The site on this ribonuclease, from an unclassified Elusimicrobiota bacterium, poses a mixed chemical problem. Exposed aromatic and aliphatic side chains lie beside a strand with free backbone hydrogen-bonding groups, and arginines surround them. A binder has to cover the greasy surface while accommodating its polar neighbors. All structures and binding effects here are computed, with none measured in a laboratory.

Target sequence: MPLSRFDLSLLETKRPAYLVGVDEAGRGPLAGPVTACAAWIPTASHSLISPLVNDSKKLSAPRRERALRLMLASGVRFGFGFAHPGEIDRENILEATFNAMGAAVRRLLRYTGASPASALLLVDGSHRIKRLDSCLQQPVVDGDAKSLSIAAASIYAKVVRDRWMQVLDARHPGYGLAGHKGYGTAAHLEALGRLGPSPQHRLSFAPVRQAARGGAPA

Starting binder sequence: MTNKEKLLKQLEEAFDWLSEQVSDSEDTKEMLKVMMGIDVKDLAKYYGISKKLTKKIKKEFKEISLDFTAKEIAKEAKKKAKKLLKES

The binder is an 88-residue minibinder. Its first helix lies against the target strand containing F78 and F80, while its second runs across the target from W164 and R171 to R69 and A73. Each trial is compared with the reference, meaning the best design so far, initially the starting sequence.

## Trial 1: W17→E

W17→E, in the first helix, is computed to be unfavorable. The tryptophan rests against target F78 and Y111 and donates a hydrogen bond to the F78 backbone. The variant cannot be placed reliably, but glutamate probably suffers because it brings a charge to this patch and has no side-chain donor.

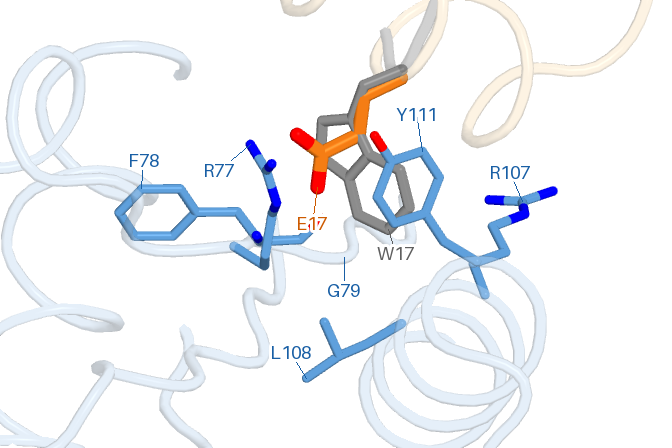
W17→E laid onto the earlier pose, with the old side chain gray, the new one orange and target residues, including F78 and Y111, blue. Each close-up shows one of several predicted models, with close polar atoms joined by dashes; only those that persist from model to model count as bonds in the text.

## Trial 2: Y46→I

In the second helix, Y46→I is also computed to be unfavorable. The tyrosine covers target A73, and no dependable binding geometry emerges without it. A shorter, branched side chain may be unable to reach across so small a residue.

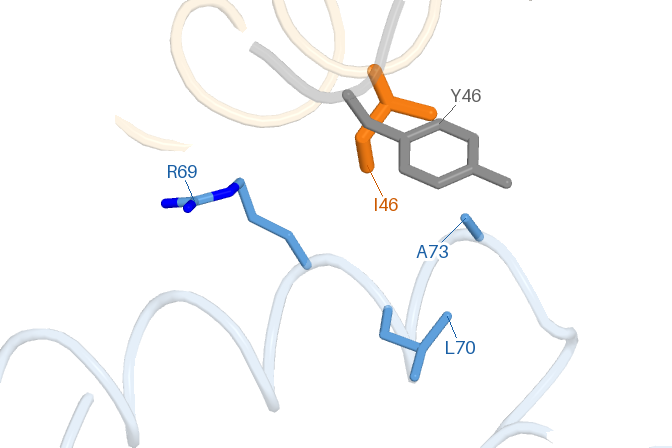
Y46→I beside target R69, L70 and A73.

## Trial 3: S23→T

The loop change S23→T has an unfavorable computed effect. Binder S23 makes no persistent contact with the target, and the variant's placement is uncertain, so the contacts do not explain the result.

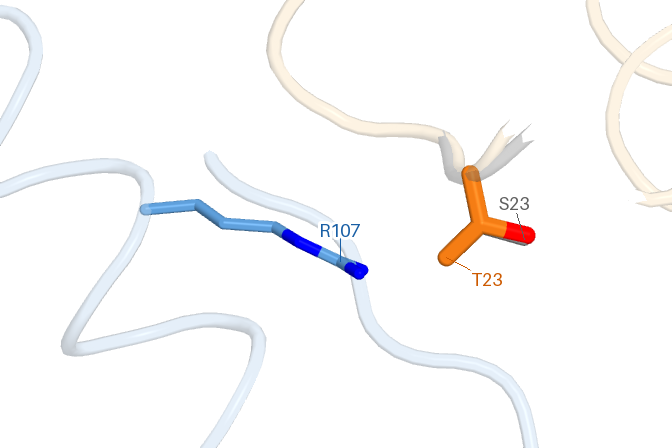
S23→T laid onto the earlier pose, near target R107.

## Trial 4: M31→S and V34→W

Together, M31→S and V34→W in the second helix are computed to be strongly unfavorable. Binder M31 nestles among target F82, H84 and W164, while V34 meets target R163 and W164. The variant has no convincing docked arrangement. Serine may leave a hollow and tryptophan may crowd its neighbors, but their effects cannot be separated.

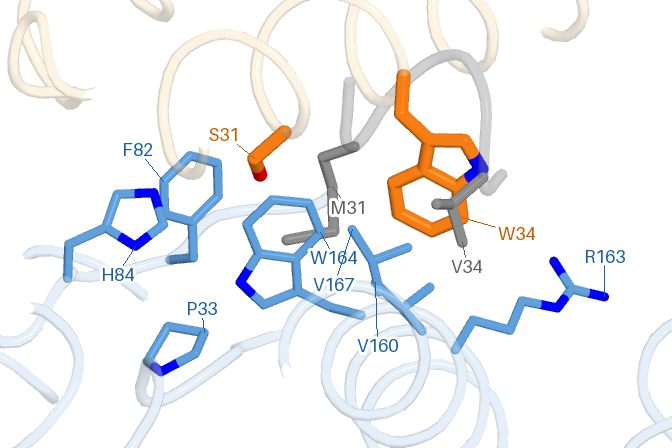
M31→S and V34→W with target F82, H84, R163 and W164.

## Trial 5: E30→N

The computed effect of E30→N, in the second helix, is strongly unfavorable. The glutamate lies along target W164 and forms a salt bridge with target R171. Asparagine is shorter and neutral, so it plausibly weakens both interactions, although the variant's geometry is too uncertain to confirm this.

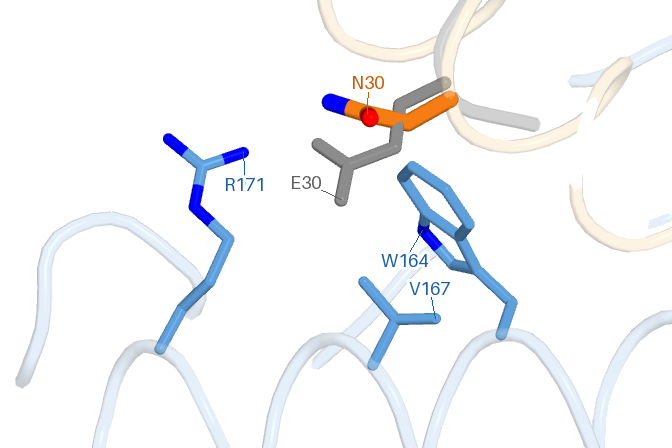
E30→N near target W164, V167 and R171.

## Trial 6: M35→F

M35→F, in the same helix, is computed to be unfavorable. Methionine fits between target F80, F82 and V160. Phenylalanine is also hydrophobic, yet yields no reliable complex, which suggests that a flexible chain fits this space better than a rigid ring. The starting design remains the reference.

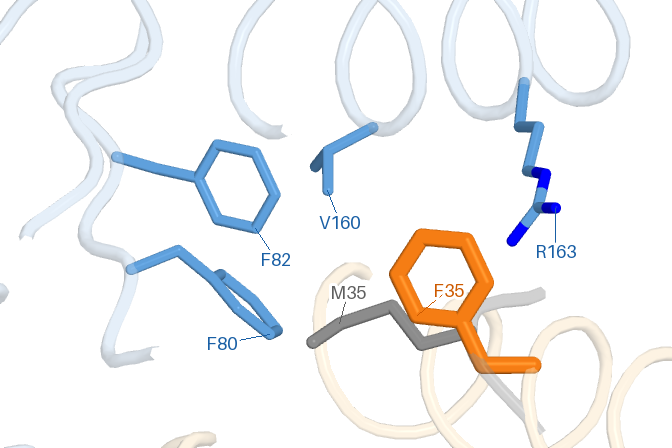
M35→F among target F80, F82 and V160.

## Trial 7: W17→N and D27→E

Combining W17→N in the first helix with D27→E in the second is computed to be strongly favorable. The binder shifts. Where tryptophan bonds to the target backbone at F78, N17 hydrogen-bonds at both F78 and F80, as well as to target Y111. Binder E27 keeps the aspartate's salt bridge to target R171, lies against that arginine and adds a hydrogen bond to target H172.

A compact amide may suit the strand, and a longer acid may reach its partners more easily, but neither change can take sole credit. Both enter the reference.

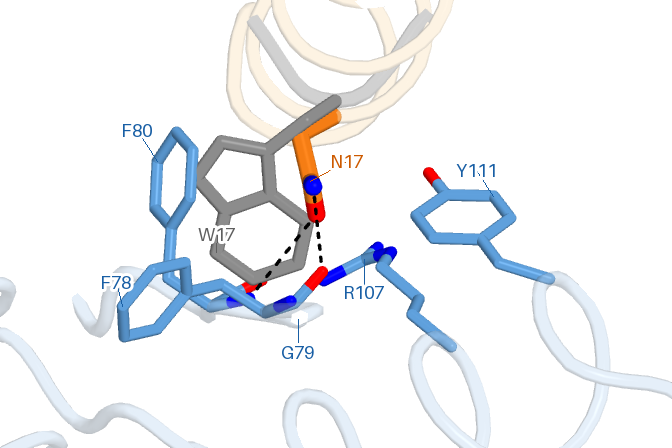
W17→N with target F78, F80 and Y111, the old binder laid onto the new pose.

## Trial 8: N17→S

Shortening this first-helix residue with N17→S is computed to be unfavorable. Serine still touches target Y111 but loses the asparagine's hydrogen bonds, and the binder moves. Its hydroxyl probably sits too close to the helix to reach the target strand.

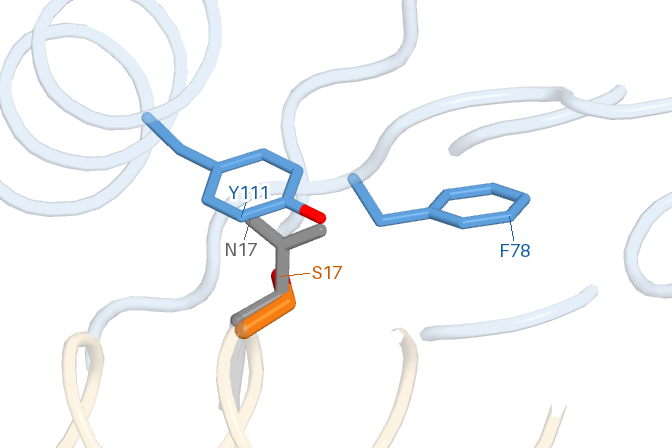
N17→S with target F78 and Y111, the old binder laid onto the new pose.

## Trial 9: D16→N and L18→F

The first-helix pair D16→N and L18→F is computed to be very unfavorable. Binder position 16 loses a glancing contact with target Y111. Binder L18 rests on target F80, whereas phenylalanine only grazes target Y156. The binder shifts, and its N17 loses the bond to the F80 backbone. The larger ring may displace the helix, though the lost charge could also matter.

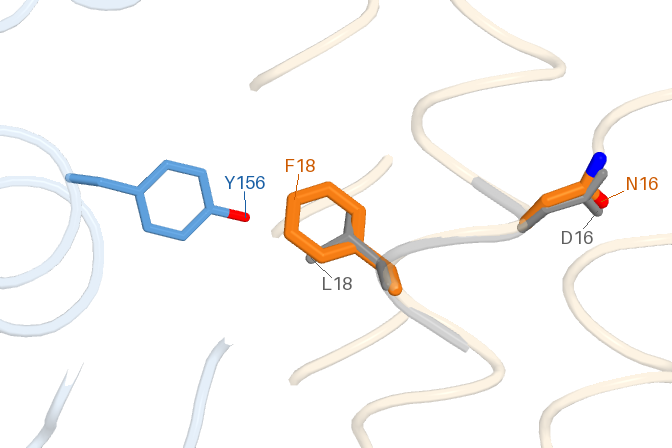
D16→N and L18→F with target Y156, the old binder laid onto the new pose.

## Trial 10: L43→V

For L43→V, in the second helix, the computed result is strongly unfavorable. Both side chains only brush target L72. Elsewhere, binder N17 loses a hydrogen bond to target Y111, but the contacts hardly explain so large a penalty.

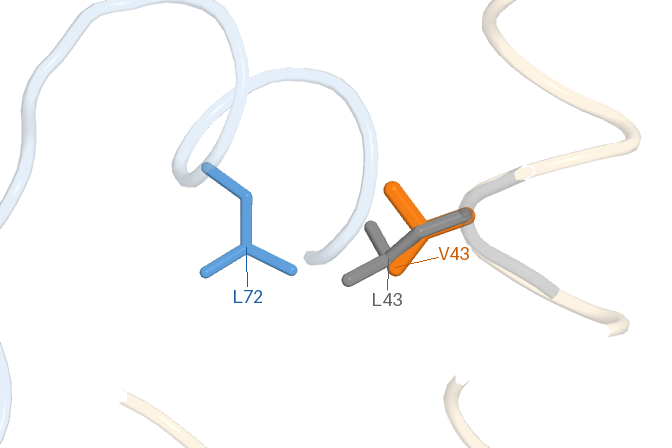
L43→V beside target L72.

## Trial 11: L18→F and I38→L

Pairing L18→F in the first helix with I38→L in the second is computed to be strongly unfavorable. This time phenylalanine keeps the contact with target F80. Binder I38 presses against target R163, while leucine merely skims target V159 and R163. Isoleucine's branching may fit better here, but L18→F appears in both this trial and trial 9, so the blame stays unresolved.

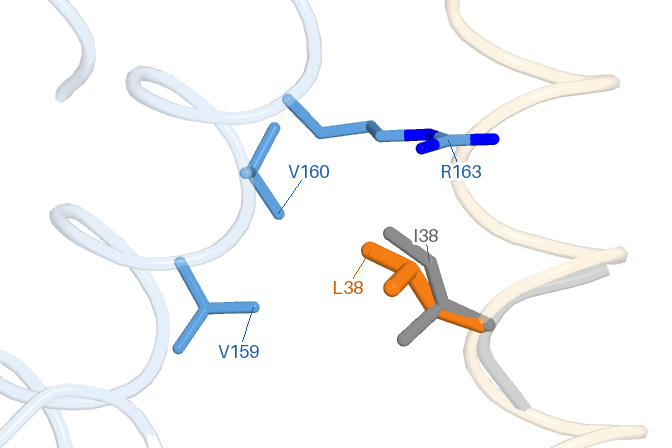
I38→L with target V159, V160 and R163, the old binder laid onto the new pose.

## Trial 12: D42→E

Lengthening a second-helix acid with D42→E is computed to be favorable. Aspartate forms salt bridges with target R69 and R163. Glutamate keeps only the R69 bridge and adds packing against target E65, whose like charge remains close. As the binder shifts, its Q21 gains contacts with target G79 and R107, while its N17 loses the F80 backbone bond. The extra methylene may allow better overall seating, and E42 is carried forward.

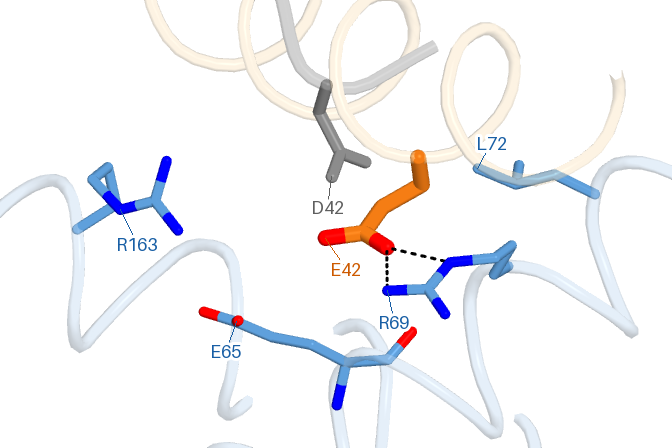
D42→E among target E65, R69 and R163.

## Trial 13: Q10→L and I38→T

Q10→L in the first helix and I38→T in the second are jointly computed to be very unfavorable. Leucine cannot reproduce the glutamine's hydrogen bond to the backbone of target A73. Binder I38 now covers target V159, V160 and R163, whereas threonine scarcely reaches R163. Neighboring binder D39 also loses its hold on target L72 and Y156. Either the missing polar bond or the reduced hydrophobic cover could be responsible.

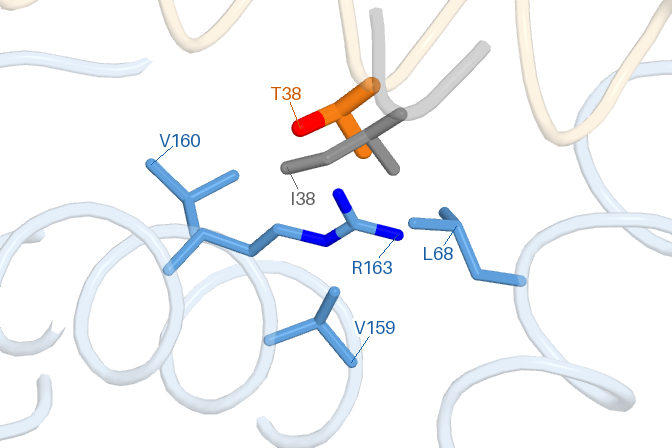
I38→T near target V159, V160 and R163.

## Trial 14: Y46→D

Placing an acid in the second helix with Y46→D is computed to be strongly unfavorable. Tyrosine lies over target R69 and A73. Aspartate gains a salt bridge to R69 but leaves A73, and binder V34, M35 and I38 each lose hydrophobic contact. Taken with Y46→I, this suggests that the broad ring helps seat the helix in a way that a charge pair cannot replace.

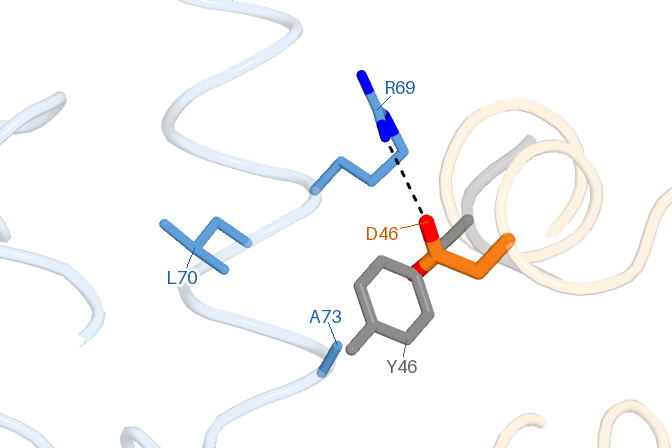
Y46→D beside target R69, L70 and A73.

## Trial 15: Q21→M

Q21→M, in the first helix, gives an unfavorable computed result. Glutamine lies against target G79 and F80 and hydrogen-bonds to the F80 backbone. Methionine instead meets target F82 and V160, and in the shifted complex binder E30 and M31 lose some packing. The amide probably helps hold the binder in register with the strand.

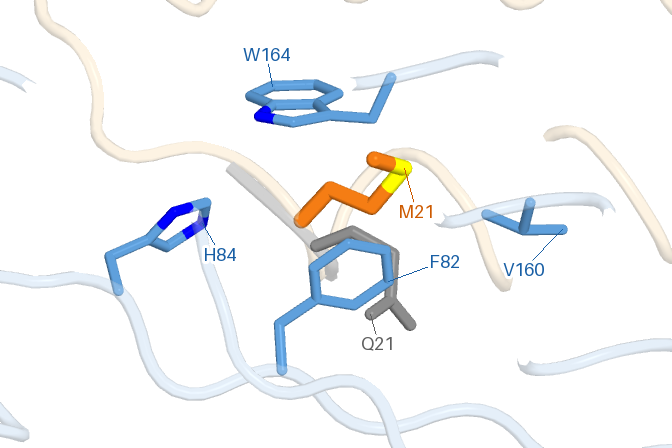
Q21→M with target F82, H84 and V160, the old binder laid onto the new pose.

## Trial 16: T28→E

In the second helix, T28→E is computed to be favorable. Threonine only just reaches target H84. Glutamate extends along target F82 and H84 and hydrogen-bonds to the histidine, with no contacts lost elsewhere. Its length seems to supply both packing surface and a well-placed acceptor. E28 joins the reference.

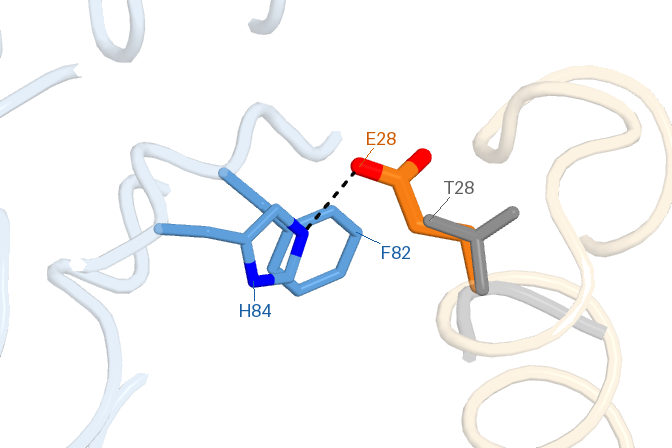
T28→E beside target F82 and H84.

## Trial 17: N17→Y

N17→Y, in the first helix, is computed to be roughly neutral. In the current reference, asparagine simply rests against target Y111. Tyrosine adds packing and a backbone hydrogen bond at target F78, but binder Q10 loses its bond to target A73, and binder E13 its salt bridge to target R77. Gains and losses may cancel, and N17 stays.

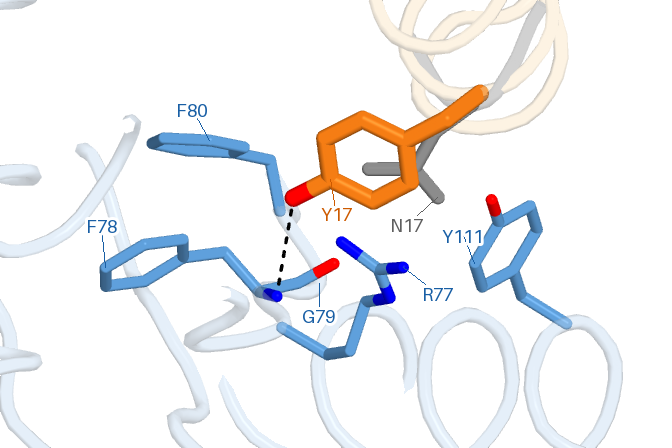
N17→Y near target R77, F78 and Y111.

## The final design

The best design is that of trial 16, carrying W17→N, D27→E, T28→E and D42→E. It is computed to be far more favorable than the start, and its interface is predicted with confidence.

Final binder sequence: MTNKEKLLKQLEEAFDNLSEQVSDSEEEKEMLKVMMGIDVKELAKYYGISKKLTKKIKKEFKEISLDFTAKEIAKEAKKKAKKLLKES

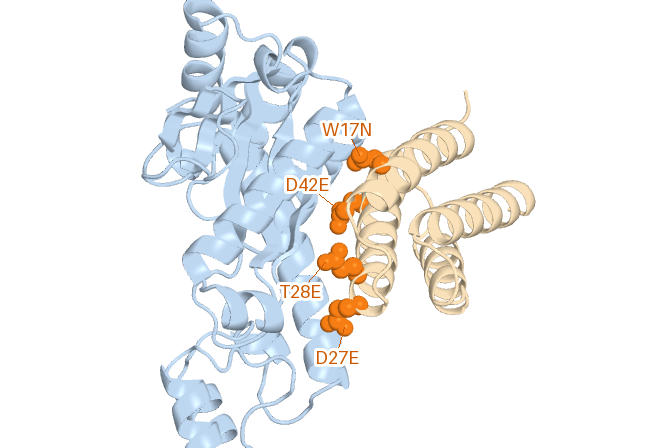
The whole final complex, with the target pale blue, the binder pale orange and side chains that differ from the start as orange spheres.

The predictions favor a second helix with a closely fitted hydrophobic face. Binder M31, V34, M35 and I38 cover the target patch around F82, V160 and W164, while binder L43 and the ring of Y46 cover target L72 and A73. Long acids suit the borders, with binder E27 and E30 at target R171, E28 at target H84 and E42 at target R69. The evidence for binder positions 27, 31, 34 and 38 comes only from contacts and paired changes.

On the first helix, the predictions favor an amide at position 21 for the target's strand backbone. Position 17 accepts asparagine or tyrosine, both uncharged, polar and longer than serine.

The binder changes to avoid on predicted grounds are glutamate or serine at 17, methionine at 21, asparagine at 30, phenylalanine at 35 and loss of the ring at 46. Even the conservative S23→T and L43→V carry computed penalties, so chemical similarity alone does not make a change safe.